Biochemist: The target is ketopantoate hydroxymethyltransferase from Paenibacillus, possibly just one domain: MISSILLQEMAQHVNRRIAKVVLNHSVEITDFQIKDVSEQEVLMEYIIPAGAAETVTLIELQDEAGTVLTSNPVFIPLTTDTLIKHSIAIKEVA

The starting binder is an antibody Fv: VH: QVQLVQSGAEVKKPGSSVKVSCKASGGTFSGDVISWVRQAPGQGLEWMGGIIPIFDAANYAQKFQGRVTITADESTSTAYMELSSLRSEDTAVYYCARADEGLSYSYFDVWGQGTTVTVSS VL: QSVLTQPPSVSEAPRQRVTISCSGSSSNIGRIDVNWYQQLPGKAPKLLIYYNDQRASGVSDRFSGSKSGTSASLAISGLQSEDEADYYCAAWDISSIAEVFGGGTQLTVL

Where does it sit?

Structural biologist: Over target strands bearing Glu60, Asn72, Pro73 and Thr82, and loops bearing His25, Thr57 and Val74 through Pro77. Numbering is sequential along each chain, not a standard antibody scheme, and residues without a heavy-chain or light-chain label are the target's. Every structure and outcome here is computed, and none is confirmed by experiment.

Biochemist: Light-chain Ile97, in CDR-L3, rests against Thr57 and Phe75. Does replacing it with Ala leave the target bound more firmly?

Structural biologist: No, less firmly, the prediction says. No reliable pose emerges; a methyl group is probably too short to cover those residues.

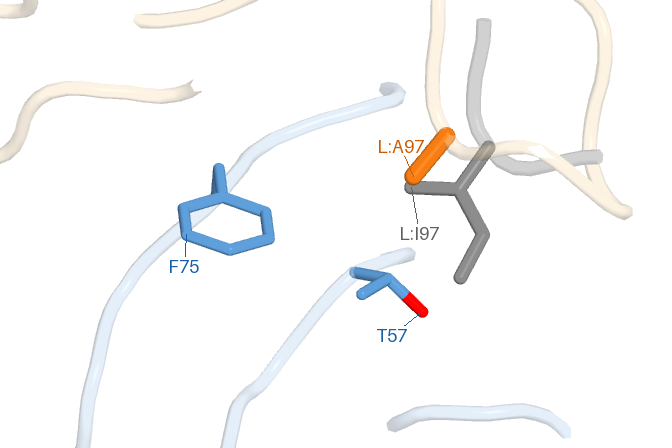
Light-chain Ile97 to Ala beside Thr57 and Phe75, with the old side chain gray, the new orange and target residues blue. These views use one predicted model apiece and draw its polar contacts as dashes; a bond that most other predictions lack is treated as absent in the text.

Biochemist: Light-chain Arg31, in CDR-L1, lies against His25, hydrogen-bonds to it and forms a salt bridge with Glu60. How does Tyr affect the bound state?

Structural biologist: It is predicted to be stabilised, making this the current lead. Tyr meets His25 and Leu58 and hydrogen-bonds to Glu60. A ring tipped with a hydroxyl seems to suit this partly greasy, partly polar patch.

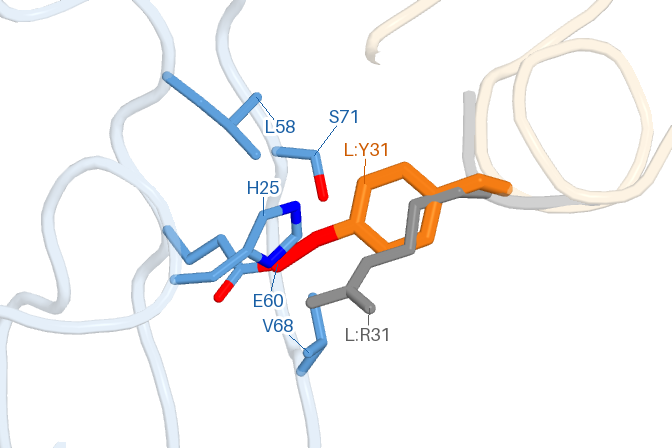
Light-chain Arg31 to Tyr near His25, Leu58 and Glu60.

Biochemist: Heavy-chain Asn59, in CDR-H2, leans on Phe75. Is the Leu variant a weaker or stronger partner?

Structural biologist: Much weaker in the model, with no dependable pose. Although Phe75 is hydrophobic, Asn's compact, polar amide may fit beside it better.

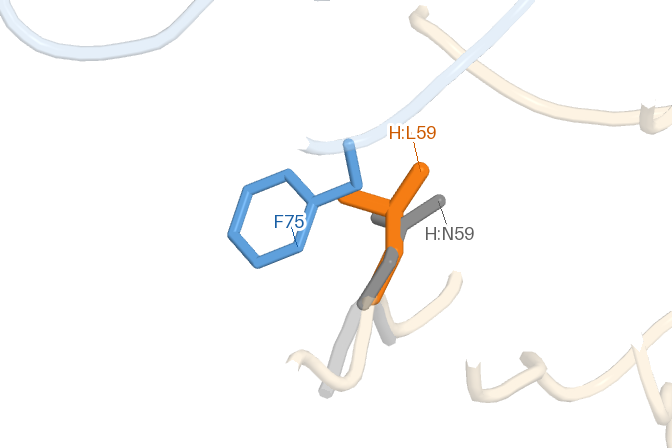
Heavy-chain Asn59 to Leu beside Phe75.

Biochemist: Take heavy-chain Asn59 to Val with light-chain Ile97 to Met, where the originals touch Phe75 and Thr57 respectively. Is the hold firmer?

Structural biologist: No, it is predicted to be far looser, and the placement is uncertain. Either replacement could be responsible.

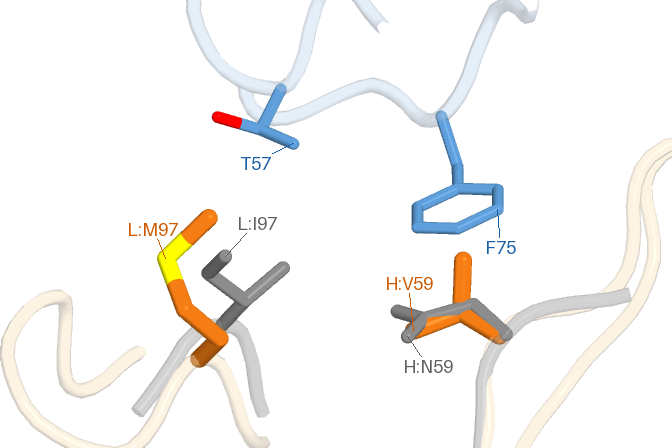
Heavy-chain Asn59 to Val and light-chain Ile97 to Met, overlaid on the earlier pose near Thr57 and Phe75.

Biochemist: What is the impact of heavy-chain Asn59 to Lys, at Phe75, with light-chain Trp92 to Asn, whose CDR-L3 ring sits on Pro73?

Structural biologist: The modelled complex is greatly destabilised and has no trustworthy pose. Adding a charge or losing the ring could each explain it.

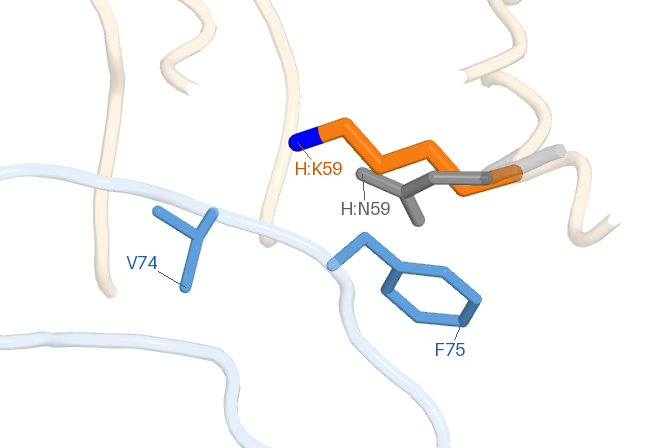
Heavy-chain Asn59 to Lys near Val74 and Phe75.

Biochemist: Light-chain Arg55, in CDR-L2, makes no lasting target contact. Is Gly there weaker or stronger?

Structural biologist: Apparently neither, by prediction. Gly makes none either, so the position seems peripheral. The current lead keeps Arg.

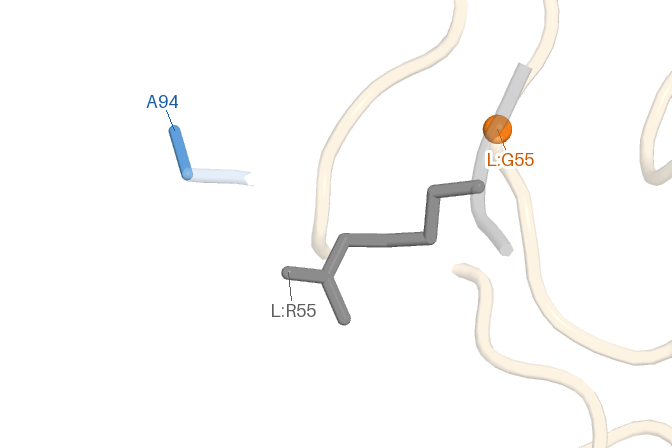
Light-chain Arg55 to Gly, with the target's Ala94.

Biochemist: Light-chain Tyr31 touches His25 and Leu58 and bonds to Glu60. Does Leu bind more firmly than the current lead?

Structural biologist: No, far less firmly, with no convincing pose predicted. Leu presumably lacks both the reach and the hydrogen-bonding tip.

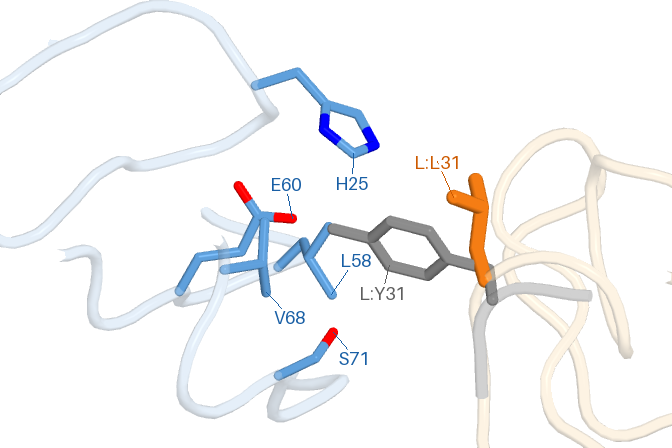
Light-chain Tyr31 to Leu near His25, Leu58 and Glu60.

Biochemist: Heavy-chain Ser104, in CDR-H3, hydrogen-bonds to Asn72 and the Pro73 backbone. How does Pro affect the complex?

Structural biologist: It is strongly destabilised in the prediction, and the pose is unclear. Pro has no hydrogen-bond donor and may also distort the loop.

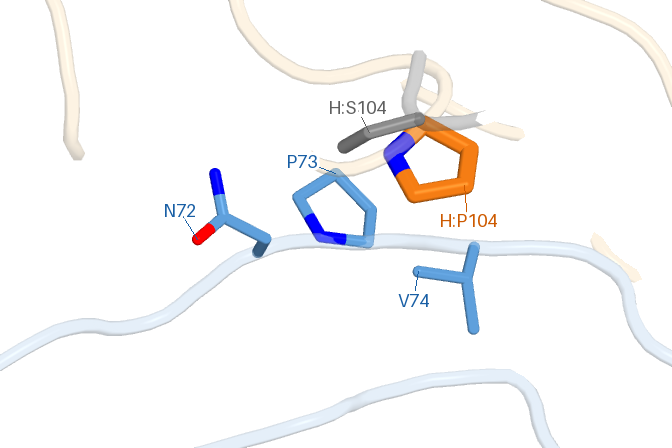
Heavy-chain Ser104 to Pro near Asn72, Pro73 and Val74.

Biochemist: Back to light-chain Tyr31, amid His25, Leu58 and Glu60: is Thr a weaker or stronger partner?

Structural biologist: Weaker, the model suggests. Thr makes no persistent contact, so a hydroxyl probably helps only on a side chain long enough to deliver it.

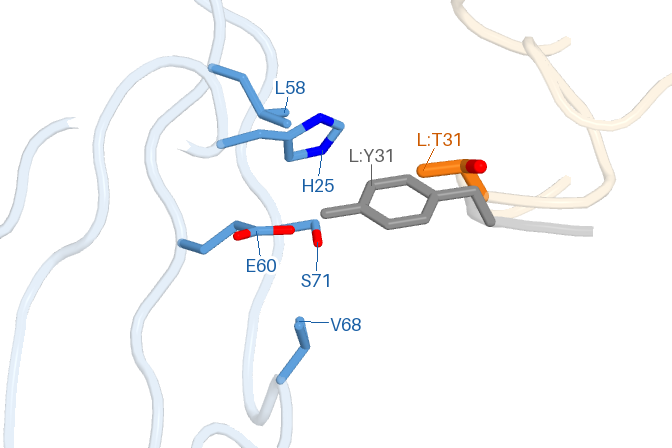
Light-chain Tyr31 to Thr near His25, Leu58 and Glu60.

Biochemist: Heavy-chain Ala58, in CDR-H2, only grazes Phe75. Does Ile tighten the hold?

Structural biologist: No, predicted binding is far weaker, without a credible pose. There may be no room for a branched side chain.

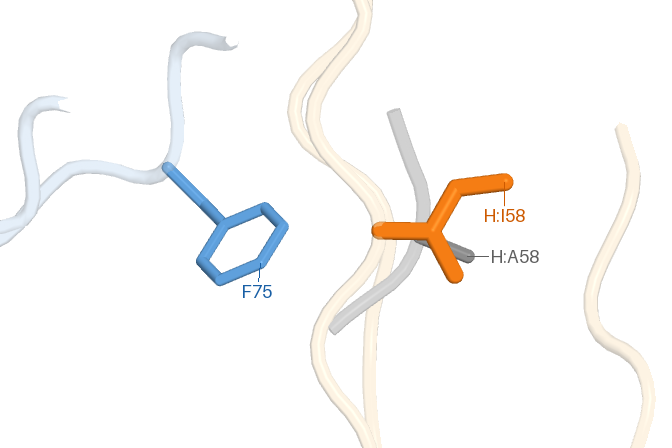
Heavy-chain Ala58 to Ile, overlaid on the earlier pose beside Phe75.

Biochemist: Heavy-chain Ser106, in CDR-H3, has no regular contact with the target. What does Gly do to the bound state?

Structural biologist: The prediction has it stabilised, and this becomes the current lead. Gly makes no contact itself, but heavy-chain Ala57 gains Phe75, and light-chain Tyr31 trades packing against His25 for hydrogen bonds to His25 and Ser71. A more flexible loop may let the antibody settle differently.

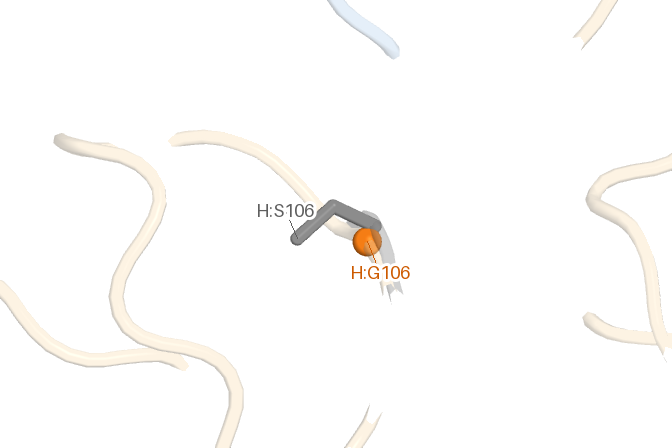
Heavy-chain Ser106 to Gly, with no target residue close enough to draw.

Biochemist: Light-chain Ile94, in CDR-L3, brushes His25 and Leu58. Is the Leu variant weaker or stronger?

Structural biologist: About equal in the model, so it is not kept. It packs against Leu58, while light-chain Tyr31 loses Leu58 and its Ser71 bond but regains packing with His25. The changes may cancel.

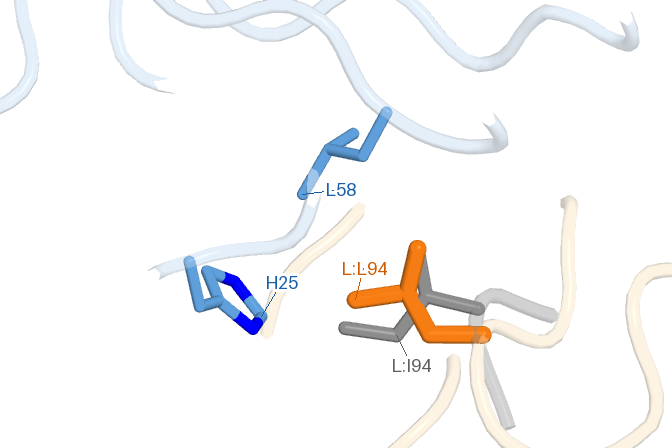
Light-chain Ile94 to Leu near His25 and Leu58.

Biochemist: Now pair that light-chain Ile94 to Leu with light-chain Ile32 to Leu, a CDR-L1 position resting on Pro73. Is the target held more firmly?

Structural biologist: Yes, by prediction, and both enter the current lead. Light-chain Leu94 meets Leu58, light-chain Leu32 just skims Ser71 and Pro73, and light-chain Tyr31 loses Leu58 and Ser71. Since the first replacement was neutral alone, the second seems to matter, perhaps only in combination. The contacts don't explain the gain.

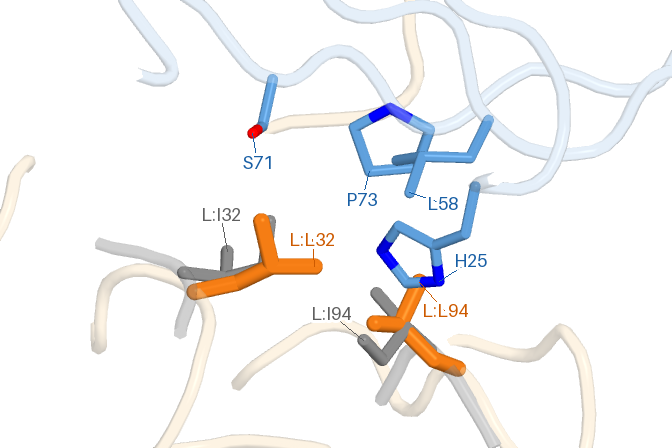
Light-chain Ile32 to Leu and Ile94 to Leu near His25, Leu58, Ser71 and Pro73.

Biochemist: Light-chain Tyr31 now hydrogen-bonds to His25 and Glu60. What is the impact of Lys?

Structural biologist: The computed complex is destabilised. Light-chain Leu32 gains packing on Pro73, but Lys forms no stable contact. Positive charge near Glu60 seems a poor substitute for the rigid phenol.

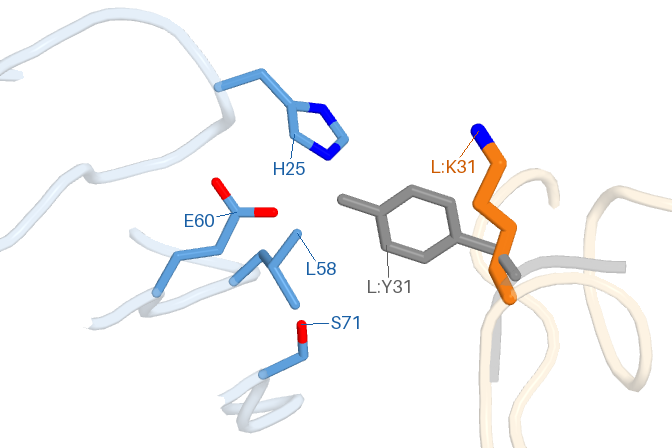
Light-chain Tyr31 to Lys near His25, Leu58 and Glu60.

Biochemist: Consider heavy-chain Ser104 to Asp with light-chain Tyr31 to Trp. The Ser bonds to Asn72 and Pro73, the Tyr to His25 and Glu60. Weaker or stronger?

Structural biologist: Far weaker, as modelled, with the pose in doubt. Both hydroxyls go at once, so the blame can't be divided.

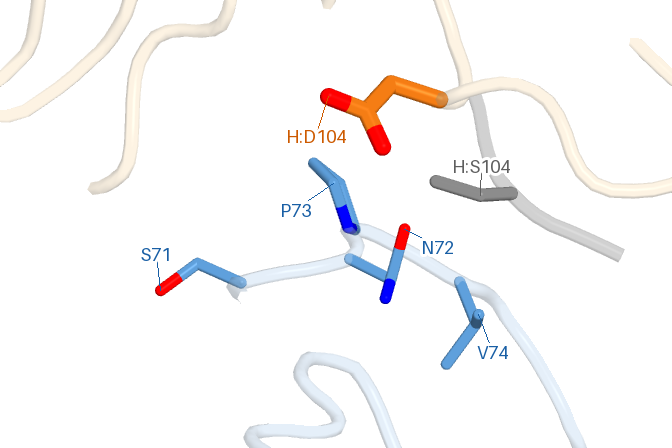
Heavy-chain Ser104 to Asp, overlaid on the earlier pose near Asn72 and Pro73.

Biochemist: Heavy-chain Ala57, in CDR-H2, sits against Pro77. Does Gly give a firmer hold?

Structural biologist: No, an equally firm one is predicted, and Ala stays. Gly only brushes Phe75 and Pro77, while heavy-chain Tyr105 picks up Phe75, perhaps compensating.

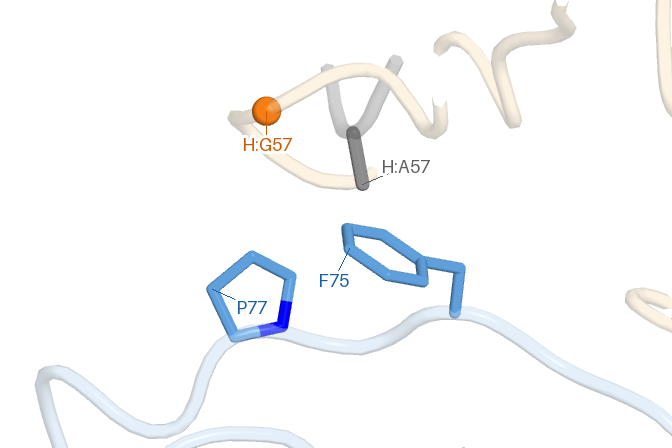
Heavy-chain Ala57 to Gly near Phe75 and Pro77.

Biochemist: How does replacing light-chain Trp92, on Pro73, with Leu affect the bound state?

Structural biologist: It is predicted to be badly destabilised, leaving no clear pose. Proline stacks well against aromatic faces, which Leu cannot offer.

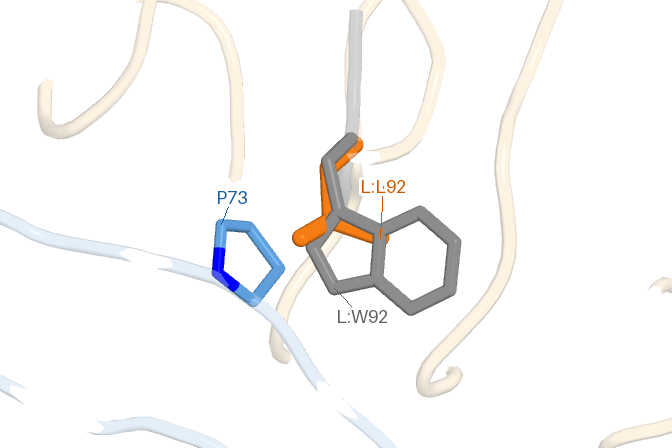
Light-chain Trp92 to Leu, overlaid on the earlier pose beside Pro73.

Biochemist: Heavy-chain Ile52, in CDR-H2, scarcely reaches Phe75. Is the Asn variant a weaker or stronger partner?

Structural biologist: Stronger, the prediction indicates, so it becomes the current lead. Asn has no consistent target contact; light-chain Tyr31 regains packing with His25, and heavy-chain Ser104 loses its bond to the Pro73 backbone. These shifts offer no clear explanation.

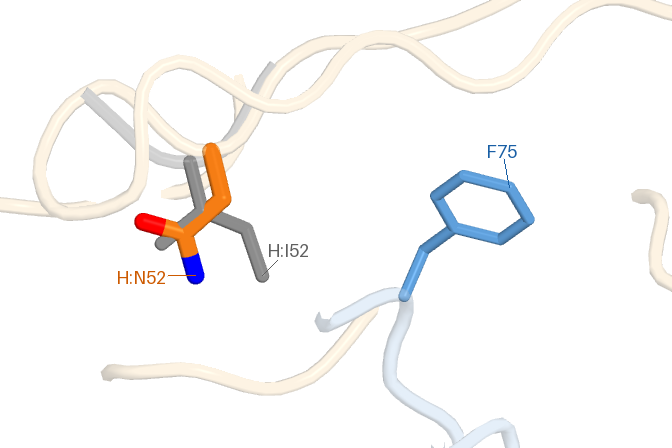
Heavy-chain Ile52 to Asn beside Phe75.

Biochemist: Which design is best overall?

Structural biologist: That one, with a confidently modelled interface and far better predicted binding than the start. It carries heavy-chain Asn52 and Gly106, and light-chain Tyr31, Leu32 and Leu94: VH: QVQLVQSGAEVKKPGSSVKVSCKASGGTFSGDVISWVRQAPGQGLEWMGGINPIFDAANYAQKFQGRVTITADESTSTAYMELSSLRSEDTAVYYCARADEGLSYGYFDVWGQGTTVTVSS VL: QSVLTQPPSVSEAPRQRVTISCSGSSSNIGYLDVNWYQQLPGKAPKLLIYYNDQRASGVSDRFSGSKSGTSASLAISGLQSEDEADYYCAAWDLSSIAEVFGGGTQLTVL

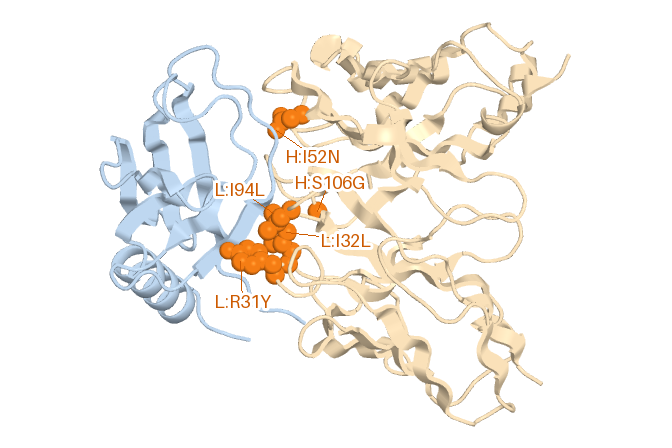
The final complex, with the target pale blue, the binder pale orange and side chains differing from the start as orange spheres.

Biochemist: So what does this target want from a binder?

Structural biologist: The predictions favor close cover of the stretch from Asn72 to Pro77. That means an aromatic face on Pro73 from light-chain Trp92, a small hydrogen-bonding side chain at Asn72 from heavy-chain Ser104, and Phe75 flanked by the compact amide of heavy-chain Asn59 and the hydrophobic light-chain Ile97. At His25 and Glu60, they favor the long ring and hydroxyl of light-chain Tyr31, with light-chain Leu94 covering nearby Leu58.

Heavy-chain Tyr105 pairs backbones with Pro73, heavy-chain Phe55 covers Ile76 and Thr82, and heavy-chain Leu103 meets Ile84, though no round tests these three. Just off the interface, the predictions favor heavy-chain Gly106 and Asn52.

They argue against shrinking light-chain Trp92 or Ile97, enlarging heavy-chain Ala58, replacing heavy-chain Asn59, putting Pro at heavy-chain 104, or exchanging light-chain Tyr31 for an aliphatic, short or positively charged residue.